Designing a minibinder against a viral tail protein

A phenylalanine on a target loop sits at the heart of this binding site, with a tryptophan, a tyrosine and several aspartates around it. The target is a tail protein from a viral metagenome, and the binder has 68 residues and two helices. Every structure and binding outcome here comes from a computer prediction, and none from an experiment.

Target sequence: MSSFEIESTLTQDKTIEPSLPEAAGSAVTWTSPTSYSDPESAWINEANAYDGSTDTYASMSDWIPASDWGDYLYLIHAAILTSAIKFKAGQTFGDTIIDIDLYYGSAWHDLYQDDTTHATLIEVNIEEPTAVSVTQARIRFYSDDATAKGHIFELAFGLGGYRVEIESTLGIGD

Starting binder: QRRARLPEGMTAAQWLARIERALESFEEQYAEARGATPERLQQLLQEFKDFLEMAAERLRELEREERQ

Predicted starting complex, target first:
Amino acid sequence: MSSFEIESTLTQDKTIEPSLPEAAGSAVTWTSPTSYSDPESAWINEANAYDGSTDTYASMSDWIPASDWGDYLYLIHAAILTSAIKFKAGQTFGDTIIDIDLYYGSAWHDLYQDDTTHATLIEVNIEEPTAVSVTQARIRFYSDDATAKGHIFELAFGLGGYRVEIESTLGIGD
Amino acid sequence: QRRARLPEGMTAAQWLARIERALESFEEQYAEARGATPERLQQLLQEFKDFLEMAAERLRELEREERQ
Repeated sequence: MSSFEIESTLTQDKTIEPSLPEAAGSAVTWTSPTSYSDPESAWINEANAYDGSTDTYASMSDWIPASDWGDYLYLIHAAILTSAIKFKAGQTFGDTIIDIDLYYGSAWHDLYQDDTTHATLIEVNIEEPTAVSVTQARIRFYSDDATAKGHIFELAFGLGGYRVEIESTLGIGD
Repeated sequence: QRRARLPEGMTAAQWLARIERALESFEEQYAEARGATPERLQQLLQEFKDFLEMAAERLRELEREERQ
């Protein structure tokens, strides 16, 4: 670099922004949302979803409807480069399915939908070529029991730990 | 949406099975919550109370339907 900006560009996955190392041996920087939106007033203790404690949770205020999804909780941050999400979710008193979307590129994108694993931290990579500028995550729950509530203990935006398929070549430093 | 399999309503046997699963879930979460904050424990207890009240109401509705 001039002489030190070593900007190396590496192509591995060819789509991940090269400023961050590959996940296999790279630390991820986790950043919590800064606010929430709950337009249907369907949640309580919403800030617990990003207060940094995995022992507190945001909870649905009422039971998941029998033949429909519950309402979304939205978790908000100023636009942030993101390559992964981590979250810890839970439920009472029945099995649920969690659905998580991310807002980037002026649209909602599916990230994760699966059975809720109670009180377990899960990391999910965003399947995009490079880190994306995210402003929101939204979460909702489904239950075929119609007698369950979903919980969110934590959700955070991660940068790094993505598979780097391209180099970001710093100019060669002296 | 996930609707394809949902029953029209639950039988008494399905309600009993659901209550048993709820009790198991409560017992597990209670053990976990004892080591957490008082707020978490209180929230859990309130949710279980709410579940029992809802289950009782649903079972009363089922009983009324059977009498018709």

That phenylalanine is the target's F93. Each round mutates the incumbent, the best design so far. Mutated positions always belong to the binder, and the residues they contact belong to the target.

Round 1. Loop residue L6 has no steady contact, while A22 in the first helix rests on F93. Does mutating L to A at position 6 and A to G at position 22 give better affinity than the starting design has? Prediction: No, about equal affinity. A6 grazes A146 and G22 only brushes F93, suggesting that neither original side chain contributes much. Both mutations are dropped.

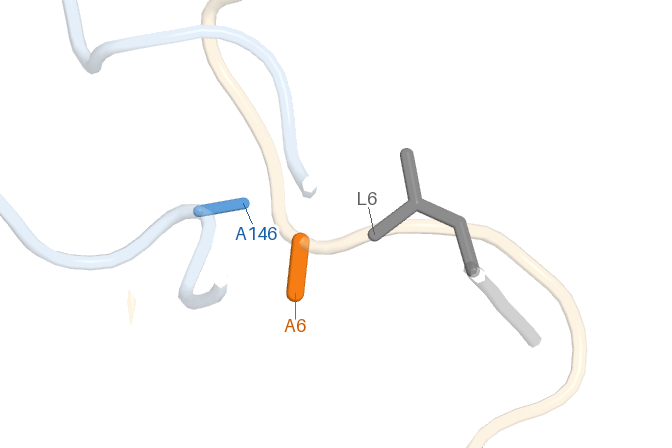
L to A at position 6 near the target's A146, with the old side chain gray, the new one orange and target residues blue. These views use one predicted model apiece and draw its polar contacts as dashes; a bond that most other predictions lack is treated as absent in the text.

Round 2. In the second helix, Q43 lies against Y57, and F51 touches W63, F93 and T147. What is the expected outcome of Q to M at position 43 with F to V at position 51? Prediction: Probably greatly diminished binding. The model cannot place this binder reliably. Valine may be too small to bridge the target's aromatic rings, though either mutation could be responsible.

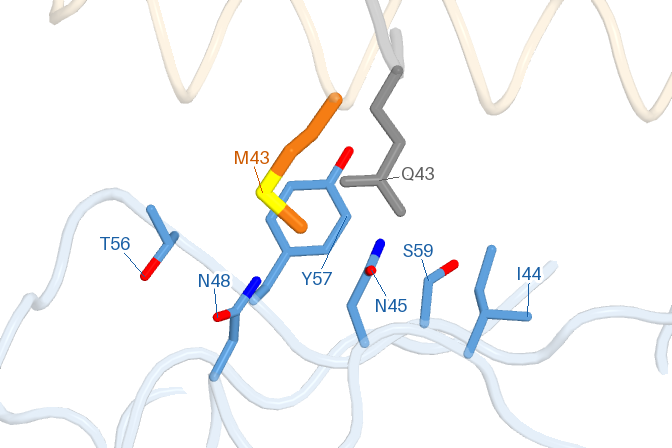
Q to M at position 43, with the target's T56, Y57 and S59.

Round 3. A22 rests on F93, while E47 in the second helix hydrogen-bonds to S59, T92 and H151 and touches F93. Can I order A to G at position 22 with E to D at position 47 without worrying about losing binding? Prediction: Yes, binding should improve. G22 hardly reaches F93, while D47 keeps the T92 and H151 bonds and trades S59 for Y57. The shorter acid may fit this polar patch better, although it is not tested alone. Both mutations carry forward.

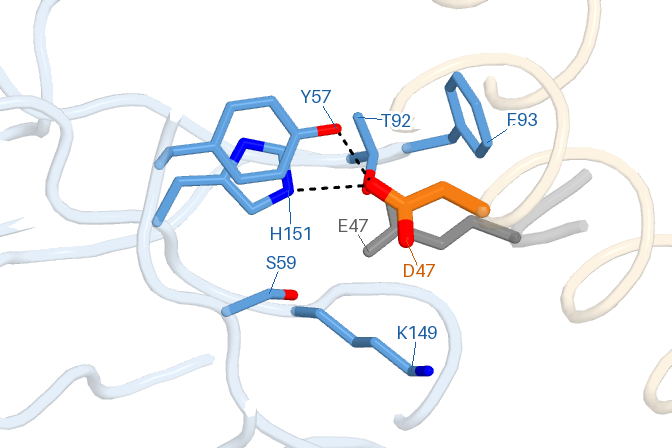
E to D at position 47, with the target's Y57, S59, T92, F93 and H151.

Round 4. R2, in the binder's opening loop, makes no lasting contact. How does R to Y at position 2 change affinity? Prediction: Probably raises it. Y2 merely skims D62, but the binder's R5 gains a backbone hydrogen bond with the target's A66, and the binder's Q29 bonds to H118. The benefit may be indirect, through a better-seated loop. Y2 joins the incumbent.

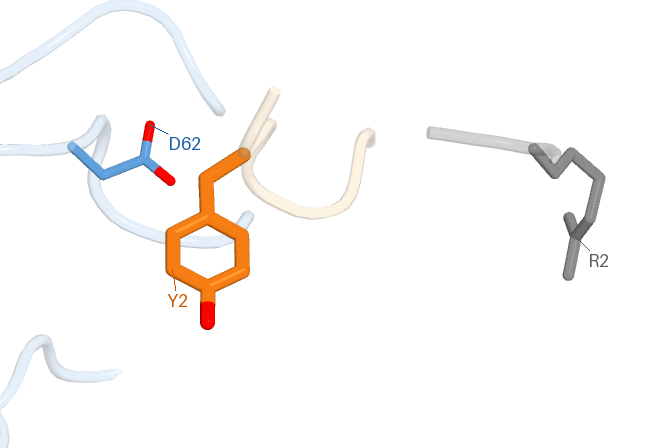
R to Y at position 2, near the target's D62.

Round 5. Y2 skims D62, and A4 nestles against W63 and P65. Does Y to R at position 2 with A to V at position 4 give better affinity than the incumbent has? Prediction: No, poorer affinity. R2 forms a salt bridge with D62, but V4 loses P65 and the loop's contacts with the target's A66 disappear. This fits round 4, though valine may share the blame.

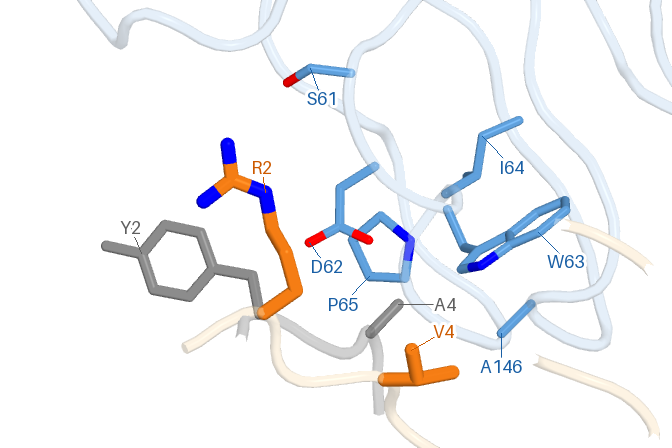
Y to R at position 2 and A to V at position 4, with the target's D62, W63 and P65.

Round 6. F26 in the first helix presses on F93, and M54 in the second on W63. What is the expected outcome of F to Y at position 26 with M to T at position 54? Prediction: Probably diminished binding. Y26 retains F93, and T54 hydrogen-bonds to W63 and touches T147, but the binder's Q29 loses its F93 contact and H118 bond. Either mutation may shift the helices, so the incumbent stays.

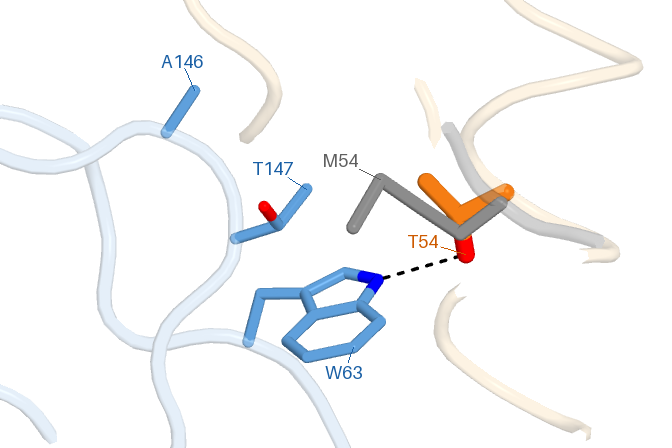
M to T at position 54, with the target's W63, A146 and T147.

Round 7. In the first helix, S25 touches F93, while Q29 touches F93 and hydrogen-bonds to H118 and the Q91 backbone. Can I order S to E at position 25 with Q to L at position 29 without risking binding? Prediction: No, binding likely drops sharply. E25 adds a bond to the G94 backbone, but L29 only leans on T92 and H118. Leucine cannot replace the amide's hydrogen bonds, a plausible cause, although the new charge could also hurt.

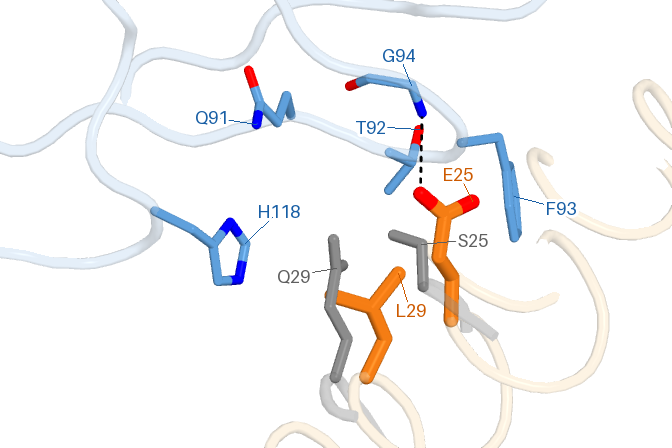
S to E at position 25 and Q to L at position 29, with the target's Q91, F93, G94 and H118.

Round 8. M54 lies against W63. How does M to S at position 54 change affinity? Prediction: Probably lowers it greatly. S54 still touches W63 and hydrogen-bonds to it, but the binder's R5 and Q29 lose their bonds to A66 and H118, respectively. A small hydroxyl seems a poor substitute for a long nonpolar chain beside the tryptophan ring.

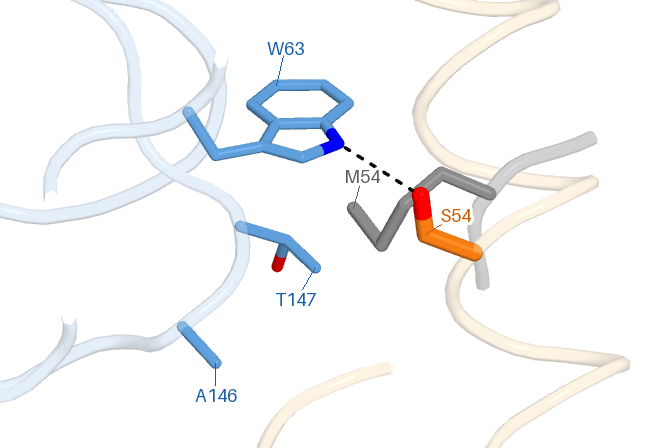
M to S at position 54, with the target's W63, A146 and T147.

Round 9. The incumbent still has M54 on W63. Does M to I at position 54 give better affinity? Prediction: No, poorer affinity. I54 touches W63 and T147, but the binder's A4 leaves W63 and its Q29 loses the H118 bond. Hydrophobicity alone appears insufficient, and a shorter side chain branched near the backbone may have the wrong shape.

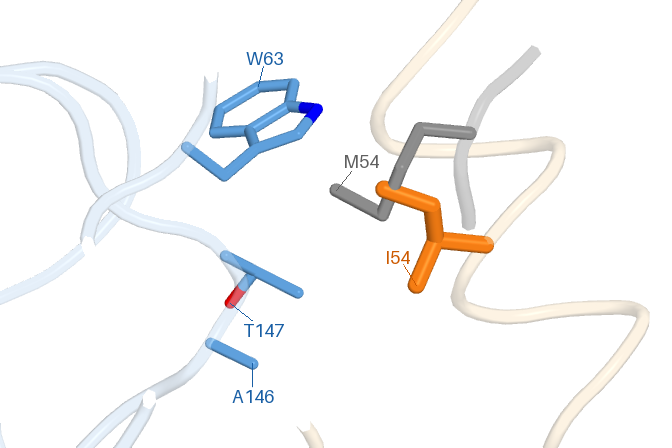
M to I at position 54, with the target's W63, A146 and T147.

Round 10. E32 in the first helix grazes H118 and A119, while F51 spans W63, F93 and T147. What is the expected outcome of E to L at position 32 with F to M at position 51? Prediction: Probably much weaker binding. No trustworthy bound structure emerges. Together with round 2, this suggests that the ring at 51 matters, though both replacements come with a second mutation.

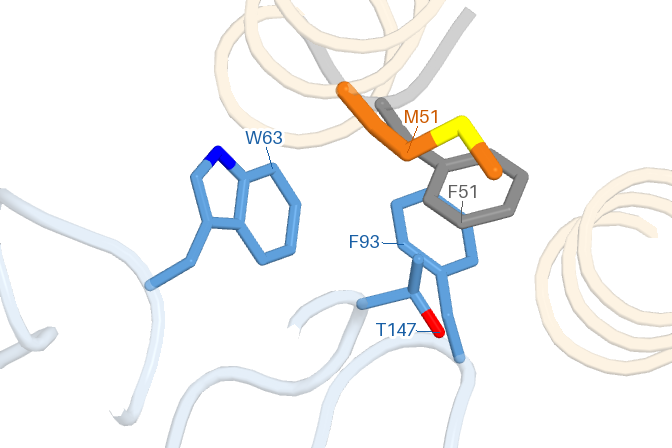
F to M at position 51, with the target's W63, F93 and T147.

Round 11. R40 in the second helix touches F153 and forms a salt bridge with D55, but lies near the like-charged K88. Can I order R to W at position 40 without risking binding? Prediction: No, binding likely falls steeply. The binder's placement becomes uncertain, leaving no contacts to interpret. A rigid, uncharged indole may not fit where flexible arginine meets an acidic loop.

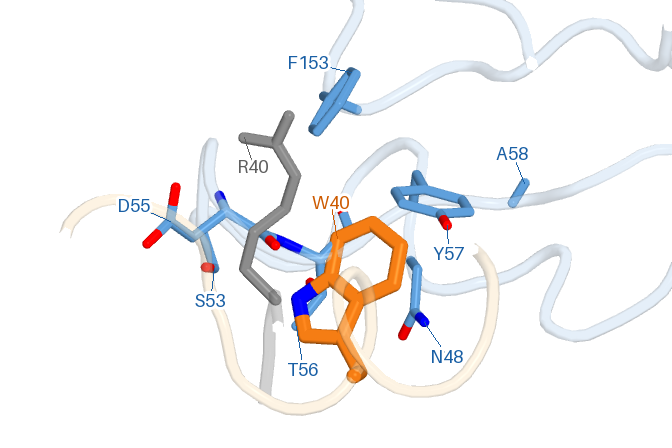
R to W at position 40, with the target's D55, Y57 and F153.

Round 12. R21 in the first helix brushes D145, and E39 in the second touches T56. How does R to Y at position 21 with E to K at position 39 change affinity? Prediction: Probably leaves it about unchanged. Y21 hydrogen-bonds to D95 and K39 retains T56, while the binder's R5 loses its backbone bond with A66. Gains and losses may cancel, and neither mutation is kept.

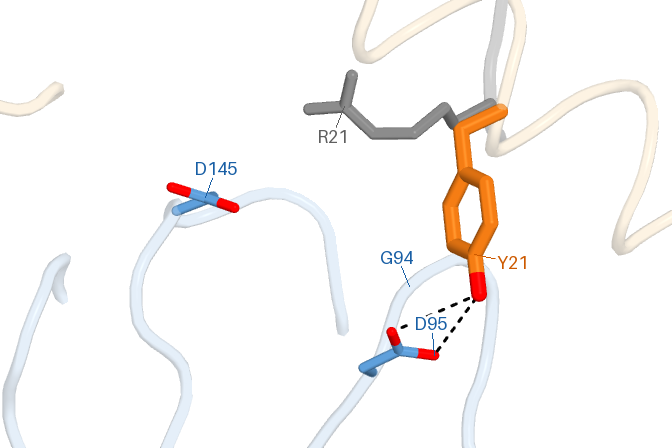
R to Y at position 21, with the target's G94, D95 and D145.

Round 13. A36, between the helices, hardly touches D55, and M54 lies against W63. Does A to S at position 36 with M to Y at position 54 give better affinity than the incumbent has? Prediction: Yes, better affinity. S36 hydrogen-bonds to D55, although the binder's R40 loses its salt bridge there. Y54 packs against W63 and bonds to the A146 backbone, and the binder's Y2 also reaches W63. Tyrosine plausibly offers the breadth and reach that serine, threonine and isoleucine lack, but S36 may contribute too. Both carry forward.

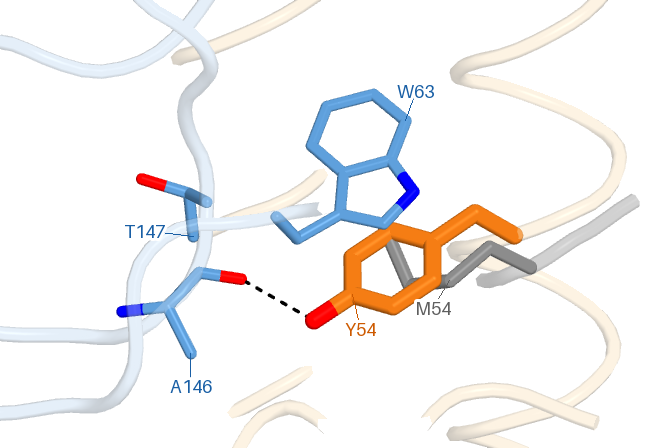
M to Y at position 54, with the target's W63, A146 and T147.

Round 14. Q43 lies against Y57. What is the expected outcome of Q to Y at position 43? Prediction: Probably greatly diminished binding. The model finds no convincing way to seat the binder. Since the methionine variant in round 2 also fares badly, this spot may favor a slender side chain with a polar tip.

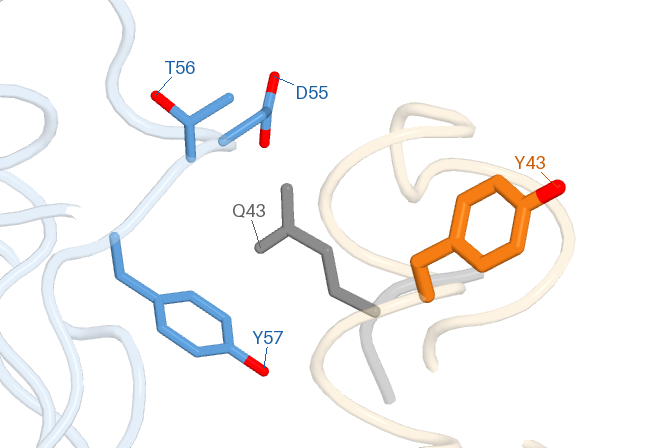
Q to Y at position 43, with the target's D55, T56 and Y57.

Round 15. Y2 rests on W63, and G22 hardly reaches F93. Can I order Y to N at position 2 with G to L at position 22 without risking binding? Prediction: Yes, binding should hold steady. N2 only grazes D62 and W63, while L22 meets F93, G94 and T147. New packing may offset the lost ring contact, and the incumbent remains.

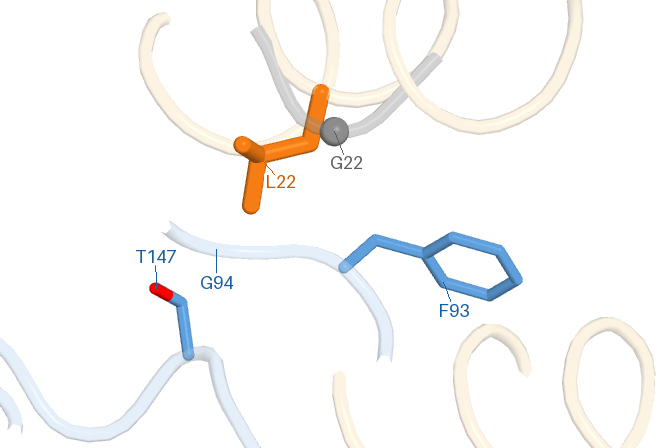
G to L at position 22, with the target's F93, G94 and T147.

Round 16. L44 in the second helix touches F93, while D47 hydrogen-bonds to Y57 and touches T92 and F93. How does L to F at position 44 with D to E at position 47 change affinity? Prediction: Probably lowers it. F44 retains F93, and E47 bonds to Y57, T92 and H151 but leaves F93. The binder's S25 stops packing against F93, and its Q29 loses the H118 bond. Two larger side chains may crowd the site despite the added bonds.

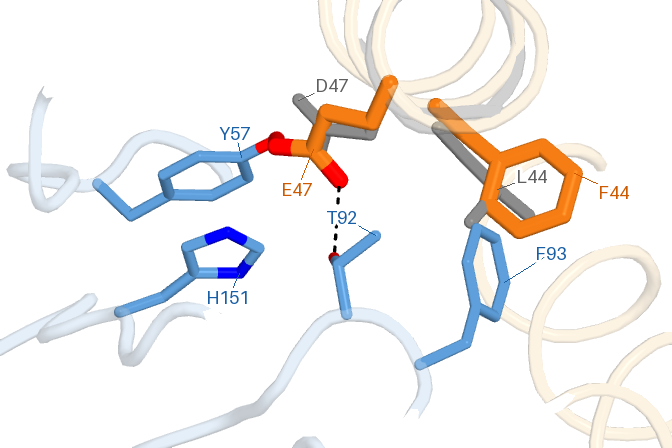
L to F at position 44 and D to E at position 47, with the target's Y57, T92, F93 and H151.

The best design overall comes from round 13 and carries Y2, G22, S36, D47 and Y54. It is predicted to bind far better than the starting design, with a confidently modelled interface.

Final binder: QYRARLPEGMTAAQWLARIERGLESFEEQYAEARGSTPERLQQLLQDFKDFLEYAAERLRELEREERQ

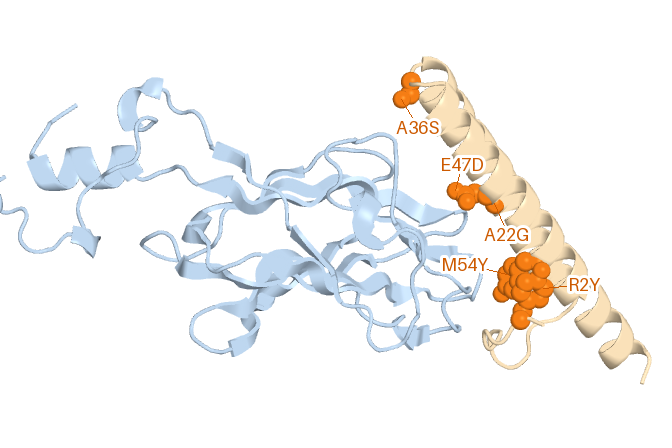
The final complex, with the target pale blue, the binder pale orange and side chains that differ from the start as orange spheres.

What does this target want from a binder? The predictions favor a nonpolar cluster around the target's F93, built from the binder's F26, L44, F48 and F51. The target's W63 appears to suit broad rings, supplied by the binder's F51, Y54 and Y2, while small A4 sits beside it and R5 holds the loop to the target's A66.

Around this core, the predictions favor well-fitted polar binder residues: Q29 bonding to H118 and the Q91 backbone, Q43 and a short acid at 47 against Y57, and S36 and R40 beside D55. Binder positions 21, 22 and 39 look more tolerant.

The predictions disfavor small or branched residues at 54, tryptophan at 40 and tyrosine at 43. Paired mutations also caution against removing the ring at 51 or the amide at 29. An extra hydrogen bond or salt bridge is no guarantee of better predicted binding when established contacts slip elsewhere.